# Minibinder substitutions against a TNF receptor family protein

A phenylalanine on a target loop sits among tyrosine, leucine, phenylalanine and glutamine side chains from the starting design, an 81-residue minibinder. The target is tumor necrosis factor receptor superfamily member 14-like isoform X5 from Characiphysae, possibly a single domain of it.

Target: MEPTPMALFTFVNNIQSVYARNTFGASCRHGEYLSKAEECCPMCNIGLVVLRDCTGDYSTTCAPCTKGTFMNVPNGVNSCFQCKTCDRGLYILQNCSTIKDTVCEVLDGYYCVQHSDGECSLAMKHSECKPGEQIKTPGNKSSDTVCKACPSGFYSLKV

Starting binder: DPERYEIIFRAPRSPKAIRAFRRNRRQVENYAEDAPGEFGLLDVEVRETGDTVELKIVLRSKSRSYVKNLAKLFALQLAKQ

The predicted pose of the binder on its target:
Amino acid sequence: MEPTPMALFTFVNNIQSVYARNTFGASCRHGEYLSKAEECCPMCNIGLVVLRDCTGDYSTTCAPCTKGTFMNVPNGVNSCFQCKTCDRGLYILQNCSTIKDTVCEVLDGYYCVQHSDGECSLAMKHSECKPGEQIKTPGNKSSDTVCKACPSGFYSLKV
Amino acid sequence: DPERYEIIFRAPRSPKAIRAFRRNRRQVENYAEDAPGEFGLLDVEVRETGDTVELKIVLRSKSRSYVKNLAKLFALQLAKQ
């Protein structure tokens, strides 16, 4: 079996690490979470978060993520992730939904100047060549325009 | 009184694992900022050591059970990447 890039290994508790273990519900099955009452409850599905823990009488009550938030995994938490916004030089390639975060892309005519965790977070407009220069290398989404002097002496007529 | 907890993920070092851990670090930071009252984030870091990469989340919470739910949340986030 090939290991996943994110195998779960350990949890380390804090300085007051001597705390009561709840042997009931200490290890819930896949698809379950541990309630405040330390019972194993069914997780809420994507797009939903826990409003009220399950009891012996009823299952987990889940509520949908509010507008501007999303939850893209099954969970046992009370809050959705905030949808990101596209910063300067980026546009919304795909709008946020309750199950998927916003997807940003670099605008045409811009190039990425700042990366955050392998994604572009800021882009700037390609430079324009000055009078007397021409494009050596056209800009793309990752690099600015590179300019070079024109092969003619036209700028020698400017004083 | 809230107690201090650590959630630790480890994986073999690779460019893919490093990118996934860095994205998860950012998701943890953003989540903590927008979900006050359930837990308090103290630190989060990605560390490369030899042939492993580690994501360490340090937080305070009044509820050990909620910390376990957070760990499952972020584990599932990592699995999607």
């Amino acid at each position: 079996m090939e290991p996943t890039p994110m195998a779960l290994f350990t949890f380390v508790n804090n300085i007051q690490s001597v705390y009561a273990r709840n042997t009931f519900g200490a290890s819930c099955r896949h698809g379950e979470y541990l309630s405040k009452a330390e019972e194993c409850c069914p997780m809420c599905n994507i797009g939903l978060v826990v409003l009220r823990d399950c009891t012996g009488d009823y299952s987990t009550t889940c509520a949908p993520c509010t507008k501007g938030t999303f939850m893209n995994v099954p969970n046992g938490v009370n809050s959705c992730f905030q949808c990101k916004t596209c910063d300067r030089g980026l546009y919304i390639l795909q709008n946020c939904s309750t199950i998927k975060d916003t997807v940003c892309e670099v605008l045409d005519g811009y190039y990425c100047v700042q990366h955050s965790d392998g994604e572009c977070s800021l882009a700037m407009k390609h430079s324009e060549c000055k009078p007397g220069e021409q494009i050596k290398t056209p800009g793309n989404k990752s690099s600015d325009t590179v300019c070079k002097a024109c092969p003619s002496g036209f700028y020698s007529l400017k004083v | 009184d809230p107690e201090r907890y650590e959630i630790i993920f480890r994986a073999p070092r690779s460019p893919k694992a490093i990118r996934a851990f860095r994205r998860n670090r950012r998701q943890v930071e953003n989540y903590a900022e927008d979900a006050p009252g359930e837990f308090g984030l103290l630190d989060v870091e990605v560390r490369e050591t030899g042939d492993t990469v580690e994501l360490k989340i340090v937080l305070r919470s009044k509820s050990r059970s909620y910390v376990k739910n957070l760990a499952k949340l972020f584990a599932l986030q990592l699995a999607k990447q």

All structures and binding outcomes here are computed, not measured. Substitutions are always in the binder, and target residues are labelled as such.

## Trial 1

R23K and D34N alter helix 1, where R23 forms a salt bridge with target E119 and D34 rests against target Q82. Think of the pair as a predicted upgrade to binding. Both are carried forward.

K23 keeps the bridge, and N34 adds a hydrogen bond to the backbone of target C80. The binder shifts, giving strand 1 new contacts with target I15, Q16 and S17. The added contacts may explain the gain, but neither substitution is tested alone.

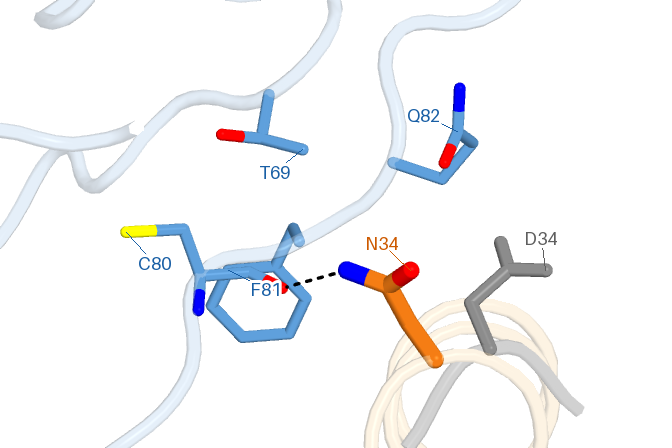
D34N near target C80 and Q82, with the old side chain gray, the new one orange and target residues blue. Here and below, any dashes link polar atoms that lie close in one sampled model; the discussion ignores those that don't recur across predictions.

## Trial 2

I7L, Y31F, R64K and K72Q come together. I7 in strand 1 grazes the target, while Y31 in helix 1 lies against target V77 and S79 to F81. In helix 2, R64 engages target T23, F24 and E38, and K72 meets target E32 and M43. Flag on this set: possible no-op for predicted affinity. It is not kept.

The binder shifts. F31 keeps its packing without the hydrogen bond to target S79, Q72 retains both partners, and K64 disengages. The ring at position 31 seems to matter more than its hydroxyl.

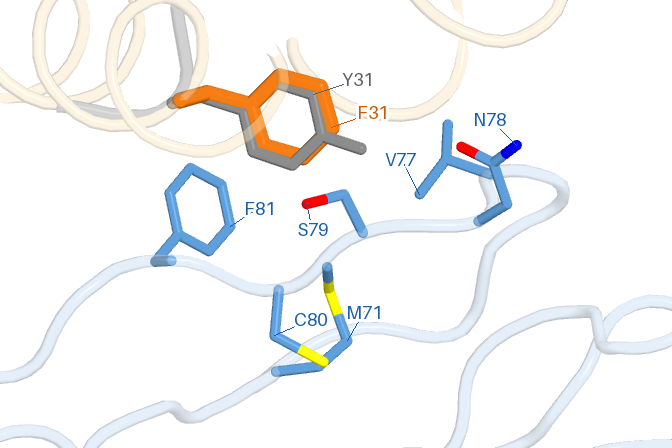
Y31F beside target V77, S79 and F81.

## Trial 3

R4P replaces a strand 1 residue whose backbone bonds to target N22, and L78E a helix 2 residue touching target I15. Given these substitutions, the variant is expected to fall far short of the best design so far in binding the target.

No reliable complex emerges. Proline may disrupt the strand, or glutamate may be costly beside a nonpolar side chain.

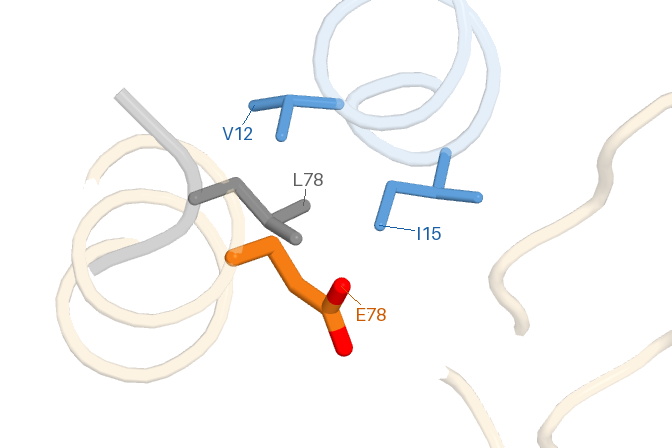
L78E near target V12 and I15.

## Trial 4

E3Y, at a strand position with no stable partner, joins F21V, N30Q and Y31K in helix 1. F21 touches target I15, N30 bonds to the backbone of target Q82, and Y31 covers the loop around target F81. Think of this set as a large downgrade to modelled binding.

The binder's placement becomes uncertain. Losing two aromatic rings is a plausible cause, though no substitution is isolated.

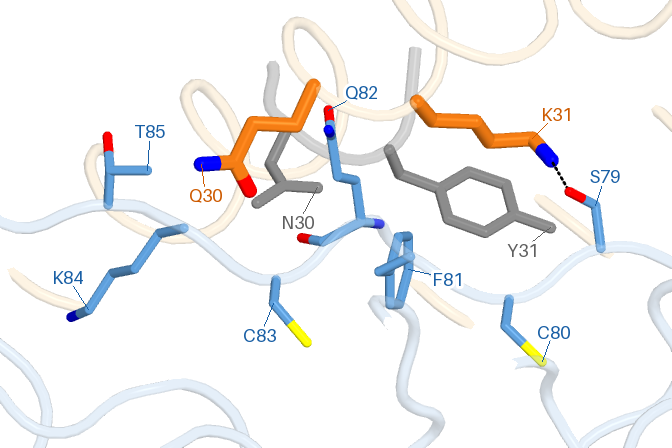
Y31K and N30Q beside target S79 to T85.

## Trial 5

R26Y and N69L change one residue in each helix. R26 bonds to target S116 and D117, while N69 bonds to the backbone of target L34 and G76. Flag on the pair: possible large loss of predicted affinity.

There is no dependable structure to inspect. Leucine cannot reproduce asparagine's side-chain hydrogen bonds, which may leave target backbone groups unsatisfied.

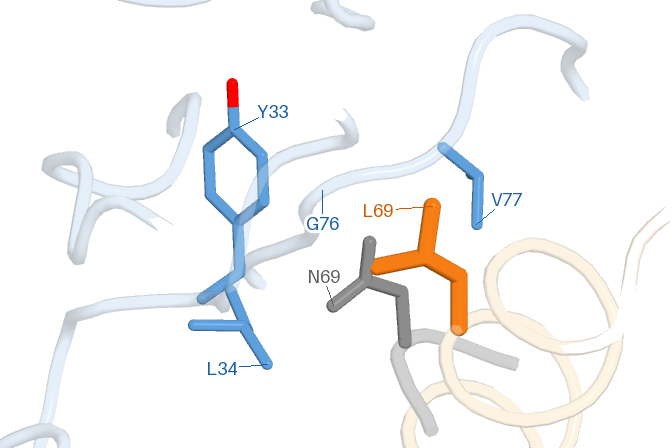
N69L among target Y33, L34 and G76.

## Trial 6

R10L alters strand 1, where R10 pairs backbone to backbone with target Q16 and touches target V18. A75Q replaces a helix 2 residue skimming target T10 and V12. Given both, the variant is expected to roughly equal the best design so far in binding, and is set aside.

Both new residues make only faint contact, suggesting that the contacts of R10 are dispensable.

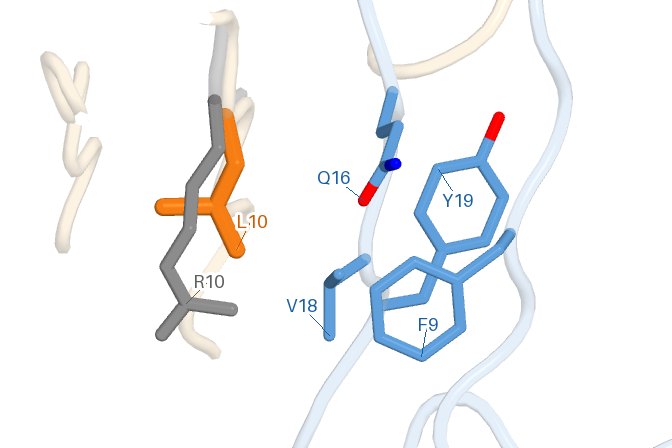
R10L near target Q16 and V18.

## Trial 7

R26H replaces the arginine paired with target D117. Q77Y replaces a helix 2 glutamine that bonds to target N72 and touches target V73 and F81. Think of these as a predicted downgrade to binding.

H26 only brushes target S116. Y77 still meets target N72 and F81 but makes no hydrogen bond. Lost polar contacts at either site could contribute.

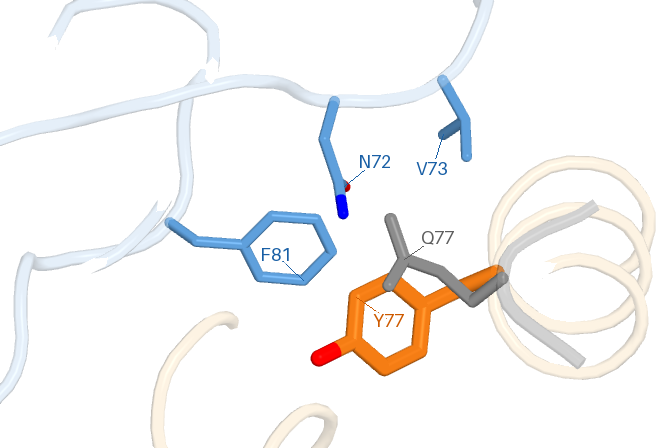
Q77Y beside target N72, V73 and F81.

## Trial 8

R64W and N69V both lie in helix 2. R64 bonds to target F24 and E38, and N69 links the backbones of target L34 and G76. Flag on the pair: possible steep drop in computed affinity.

W64 leans on target F24 and V69 on target Y33 and G76, but their polar bonds are gone, and strand 1 loses contacts too. Nonpolar packing apparently cannot replace those bonds.

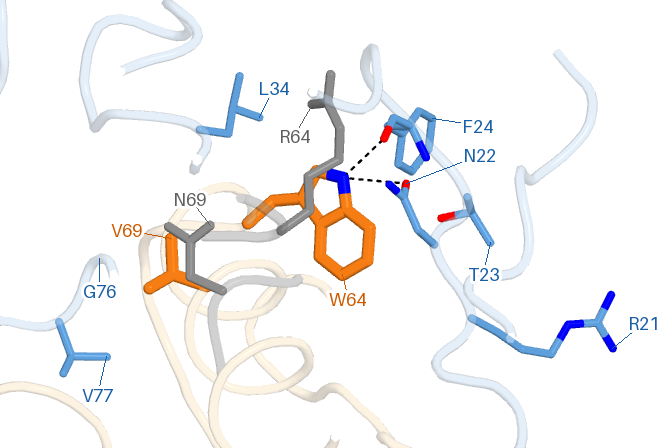
R64W and N69V near target F24, L34 and G76.

## Trial 9

F9I changes a strand 1 ring lying on target I15 and S17, and R26N shortens the partner of target S116 and D117. Given these, binding is expected to about match the best design so far, which stays in place.

I9 touches target I15 and V18, while N26 hydrogen-bonds to both former partners. A neutral polar group may therefore stand in for the salt bridge.

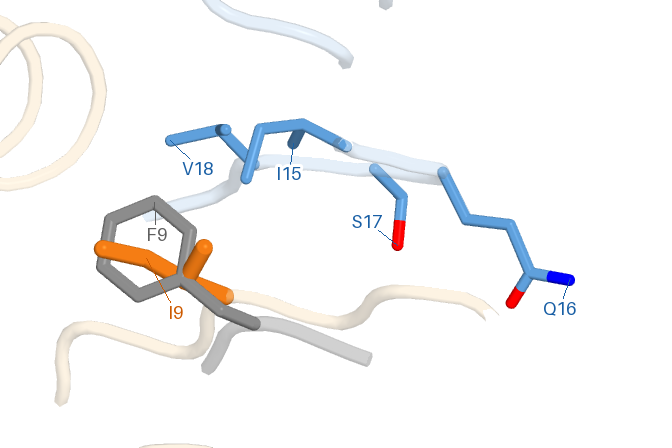
F9I along target I15 to V18.

## Trial 10

The substitutions are E3G, Y5I, E38I and L78M. E3 has no lasting contact, Y5 in strand 1 meets target R21 and N22, the binder's loop residue E38 bonds to target S79, and L78 touches target I15. Think of the combination as a major predicted downgrade.

No trustworthy arrangement is found, so contacts cannot identify the cause. Glycine might loosen the strand, on top of any damage at the other sites.

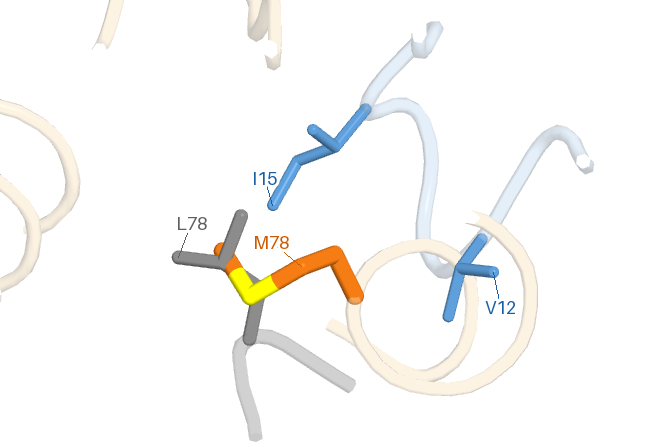
L78M near target V12 and I15, with the variant overlaid on the earlier design's placement.

## Trial 11

E3D and R19Y, at positions without stable contacts, accompany N34V and K68E. N34 bonds to the backbone of target C80, and K68 in helix 2 to that of target F24 to A26. Flag on this set: possibly no change in modelled affinity. It is not adopted.

V34 and E68 give up those bonds, while Y19 reaches from helix 1 to target D117 and G118. Either the bonds contribute little or the new packing compensates.

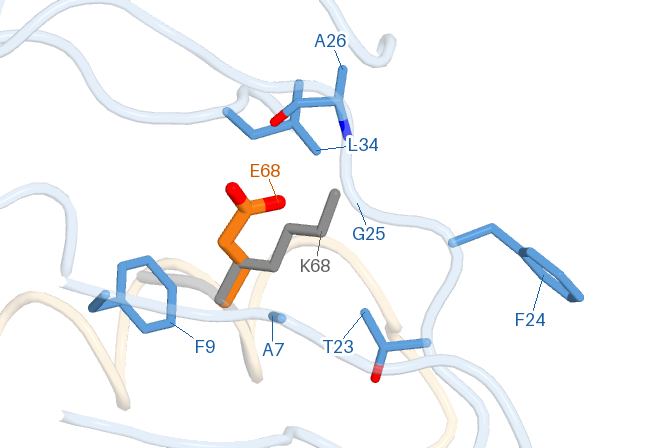
K68E near target F24, A26 and L34.

## Trial 12

S65Y enlarges a helix 2 serine that touches target L34 and bonds to the backbone of target S35. Q81N changes the terminal residue, which grazes target N13. Given the pair, the variant is expected to bind far less well than the best design so far.

The complex is left unresolved. Tyrosine may be too bulky for the serine's space.

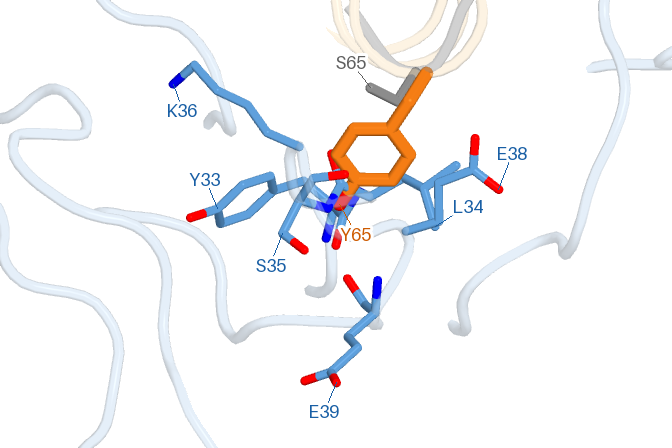
S65Y near target L34 and S35, with the variant superimposed on the earlier design.

## Trial 13

E3D, still without a steady partner, is paired with I8R. In strand 1, I8 makes backbone hydrogen bonds with target V18 and Y19. Think of this as neutral for predicted binding; neither is retained.

R8 disengages and the binder shifts, bringing A75 against target F9. This strand pairing appears replaceable.

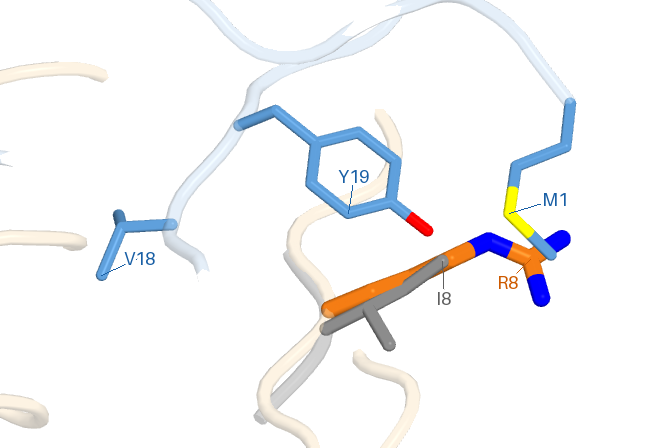
I8R near target V18 and Y19.

## Trial 14

E38L, R64V, N69A and K80Y come next. Binder E38 bonds to target S79, R64 to target F24 and E38, and N69 to target L34 and G76. K80 in helix 2 touches target N72 and V73. Flag on the set: possible severe loss of predicted affinity.

The binder cannot be placed with confidence. Another poor result with N69 replaced points to its amide, although other substitutions accompany it each time.

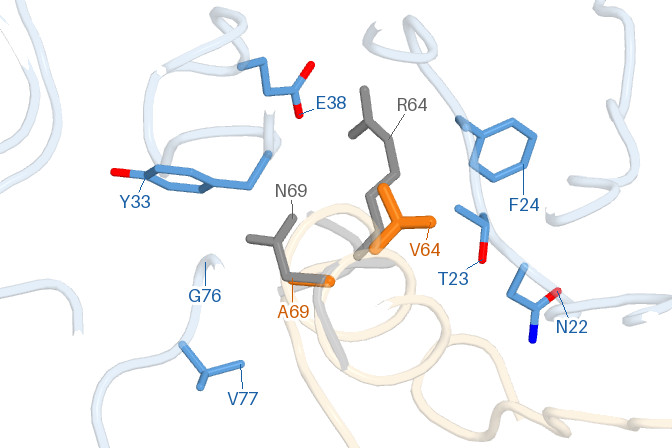
N69A and R64V near target F24, Y33, E38 and G76, overlaid on the earlier design's placement.

## Trial 15

R4M, A35I, K68G and K80N span the binder. R4 bonds to target N22, loop residue A35 skims target S79, K68 engages target T23 to A26, and K80 meets target N72 and V73. Given these, binding is expected to fall short of the best design so far.

I35 settles against target S79, but M4 and G68 lose contact and N80 scarcely reaches. Glycine may also destabilize helix 2.

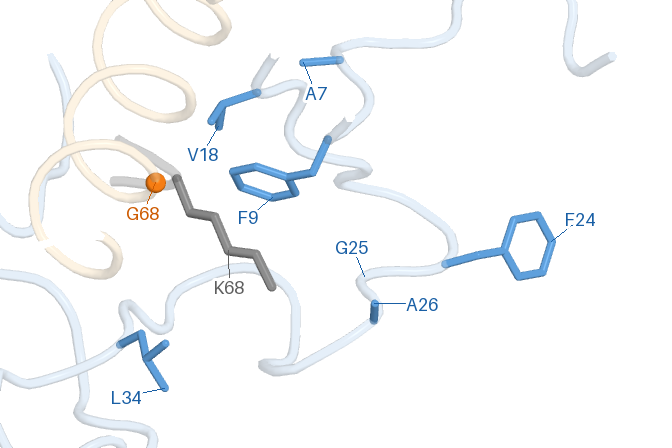
K68G near target F24, G25 and A26.

## Trial 16

I8L changes the residue paired with target V18 and Y19, and R26Y the one bonded to target S116 and D117. Think of them as neutral for computed binding. The best design so far stands.

L8 makes only light contact, and Y26 rests on target D117. Since R26Y is tolerated here, N69L is the likelier cause of the loss in trial 5.

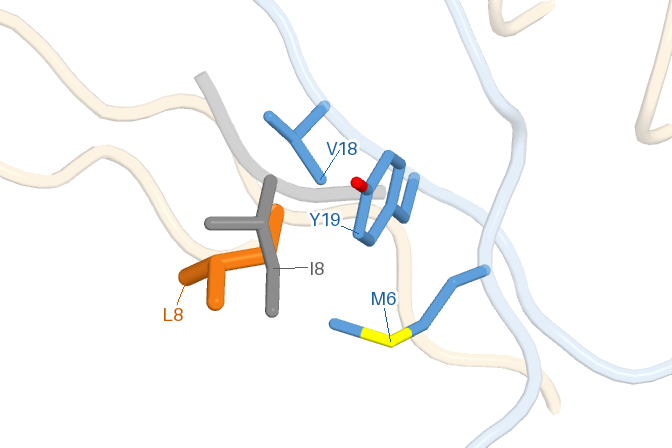
I8L beside target V18 and Y19.

## Trial 17

I8H, E38H, Y66S and A75N are combined. I8 pairs with target V18 and Y19, and binder E38 bonds to target S79. In helix 2, Y66 brushes target N78, and A75 target T10 and V12. Flag on these: possible loss of predicted affinity.

The binder shifts, H8 pairs with target L8, and N75 touches target A7. H38 and S66 hold no contact. The new pairing may not repay the contacts lost at target I15 to S17 and S79.

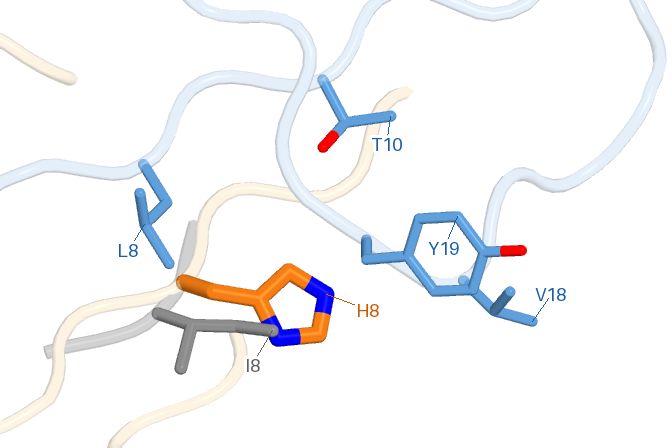
I8H with target L8, T10, V18 and Y19.

## Trial 18

I8V joins K68V, K72L and Q77K. I8 pairs with target V18 and Y19, K68 bonds to the backbone of target F24 to A26, K72 meets target E32 and M43, and Q77 bonds to target N72. Given this set, the variant is expected to surpass the best design so far in binding. All four are kept.

V68 now lies against target L34, L72 stays on target M43, and N69 gains packing against target G76. K77 preserves the glutamine's contacts, while V8 touches only lightly. Nonpolar side chains may suit this patch better than lysines, but the credit belongs to the set.

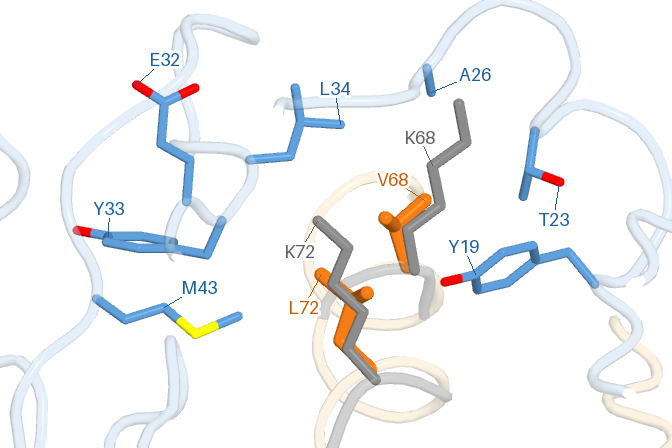
K68V and K72L near target E32, L34 and M43.

## The resulting design

The overall best carries I8V, R23K, D34N, K68V, K72L and Q77K, and is predicted to bind better than the start.

Final binder: DPERYEIVFRAPRSPKAIRAFRKNRRQVENYAENAPGEFGLLDVEVRETGDTVELKIVLRSKSRSYVVNLALLFALKLAKQ

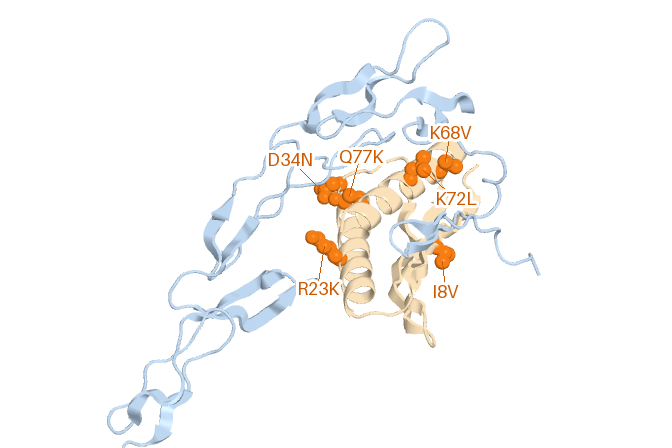
The final complex, with the target pale blue, the binder pale orange and side chains that differ from the start as orange spheres.

## What this target wants

The predictions favor a hydrophobic center, with binder Y31, L73 and F74 around target F81. Nonpolar residues at 68, 72 and 76 cover target L34, M43 and V73, while F21 and L78 meet target I15.

Among polar contacts, they favor asparagine at 69, bonded to the target backbone, a small residue at 65, and a flexible hydrogen-bond donor at 77. Basic residues at 23, 26 and 64 pair with target E119, D117 and E38, though 26 accepts neutral replacements, and positions 8 to 10 tolerate several changes.

The predictions disfavor nonpolar residues at 69, bulk at 65, charge at 31 or 78, and proline or glycine within the contacting strand and helix. Each caution is inferred from substitutions made in combination.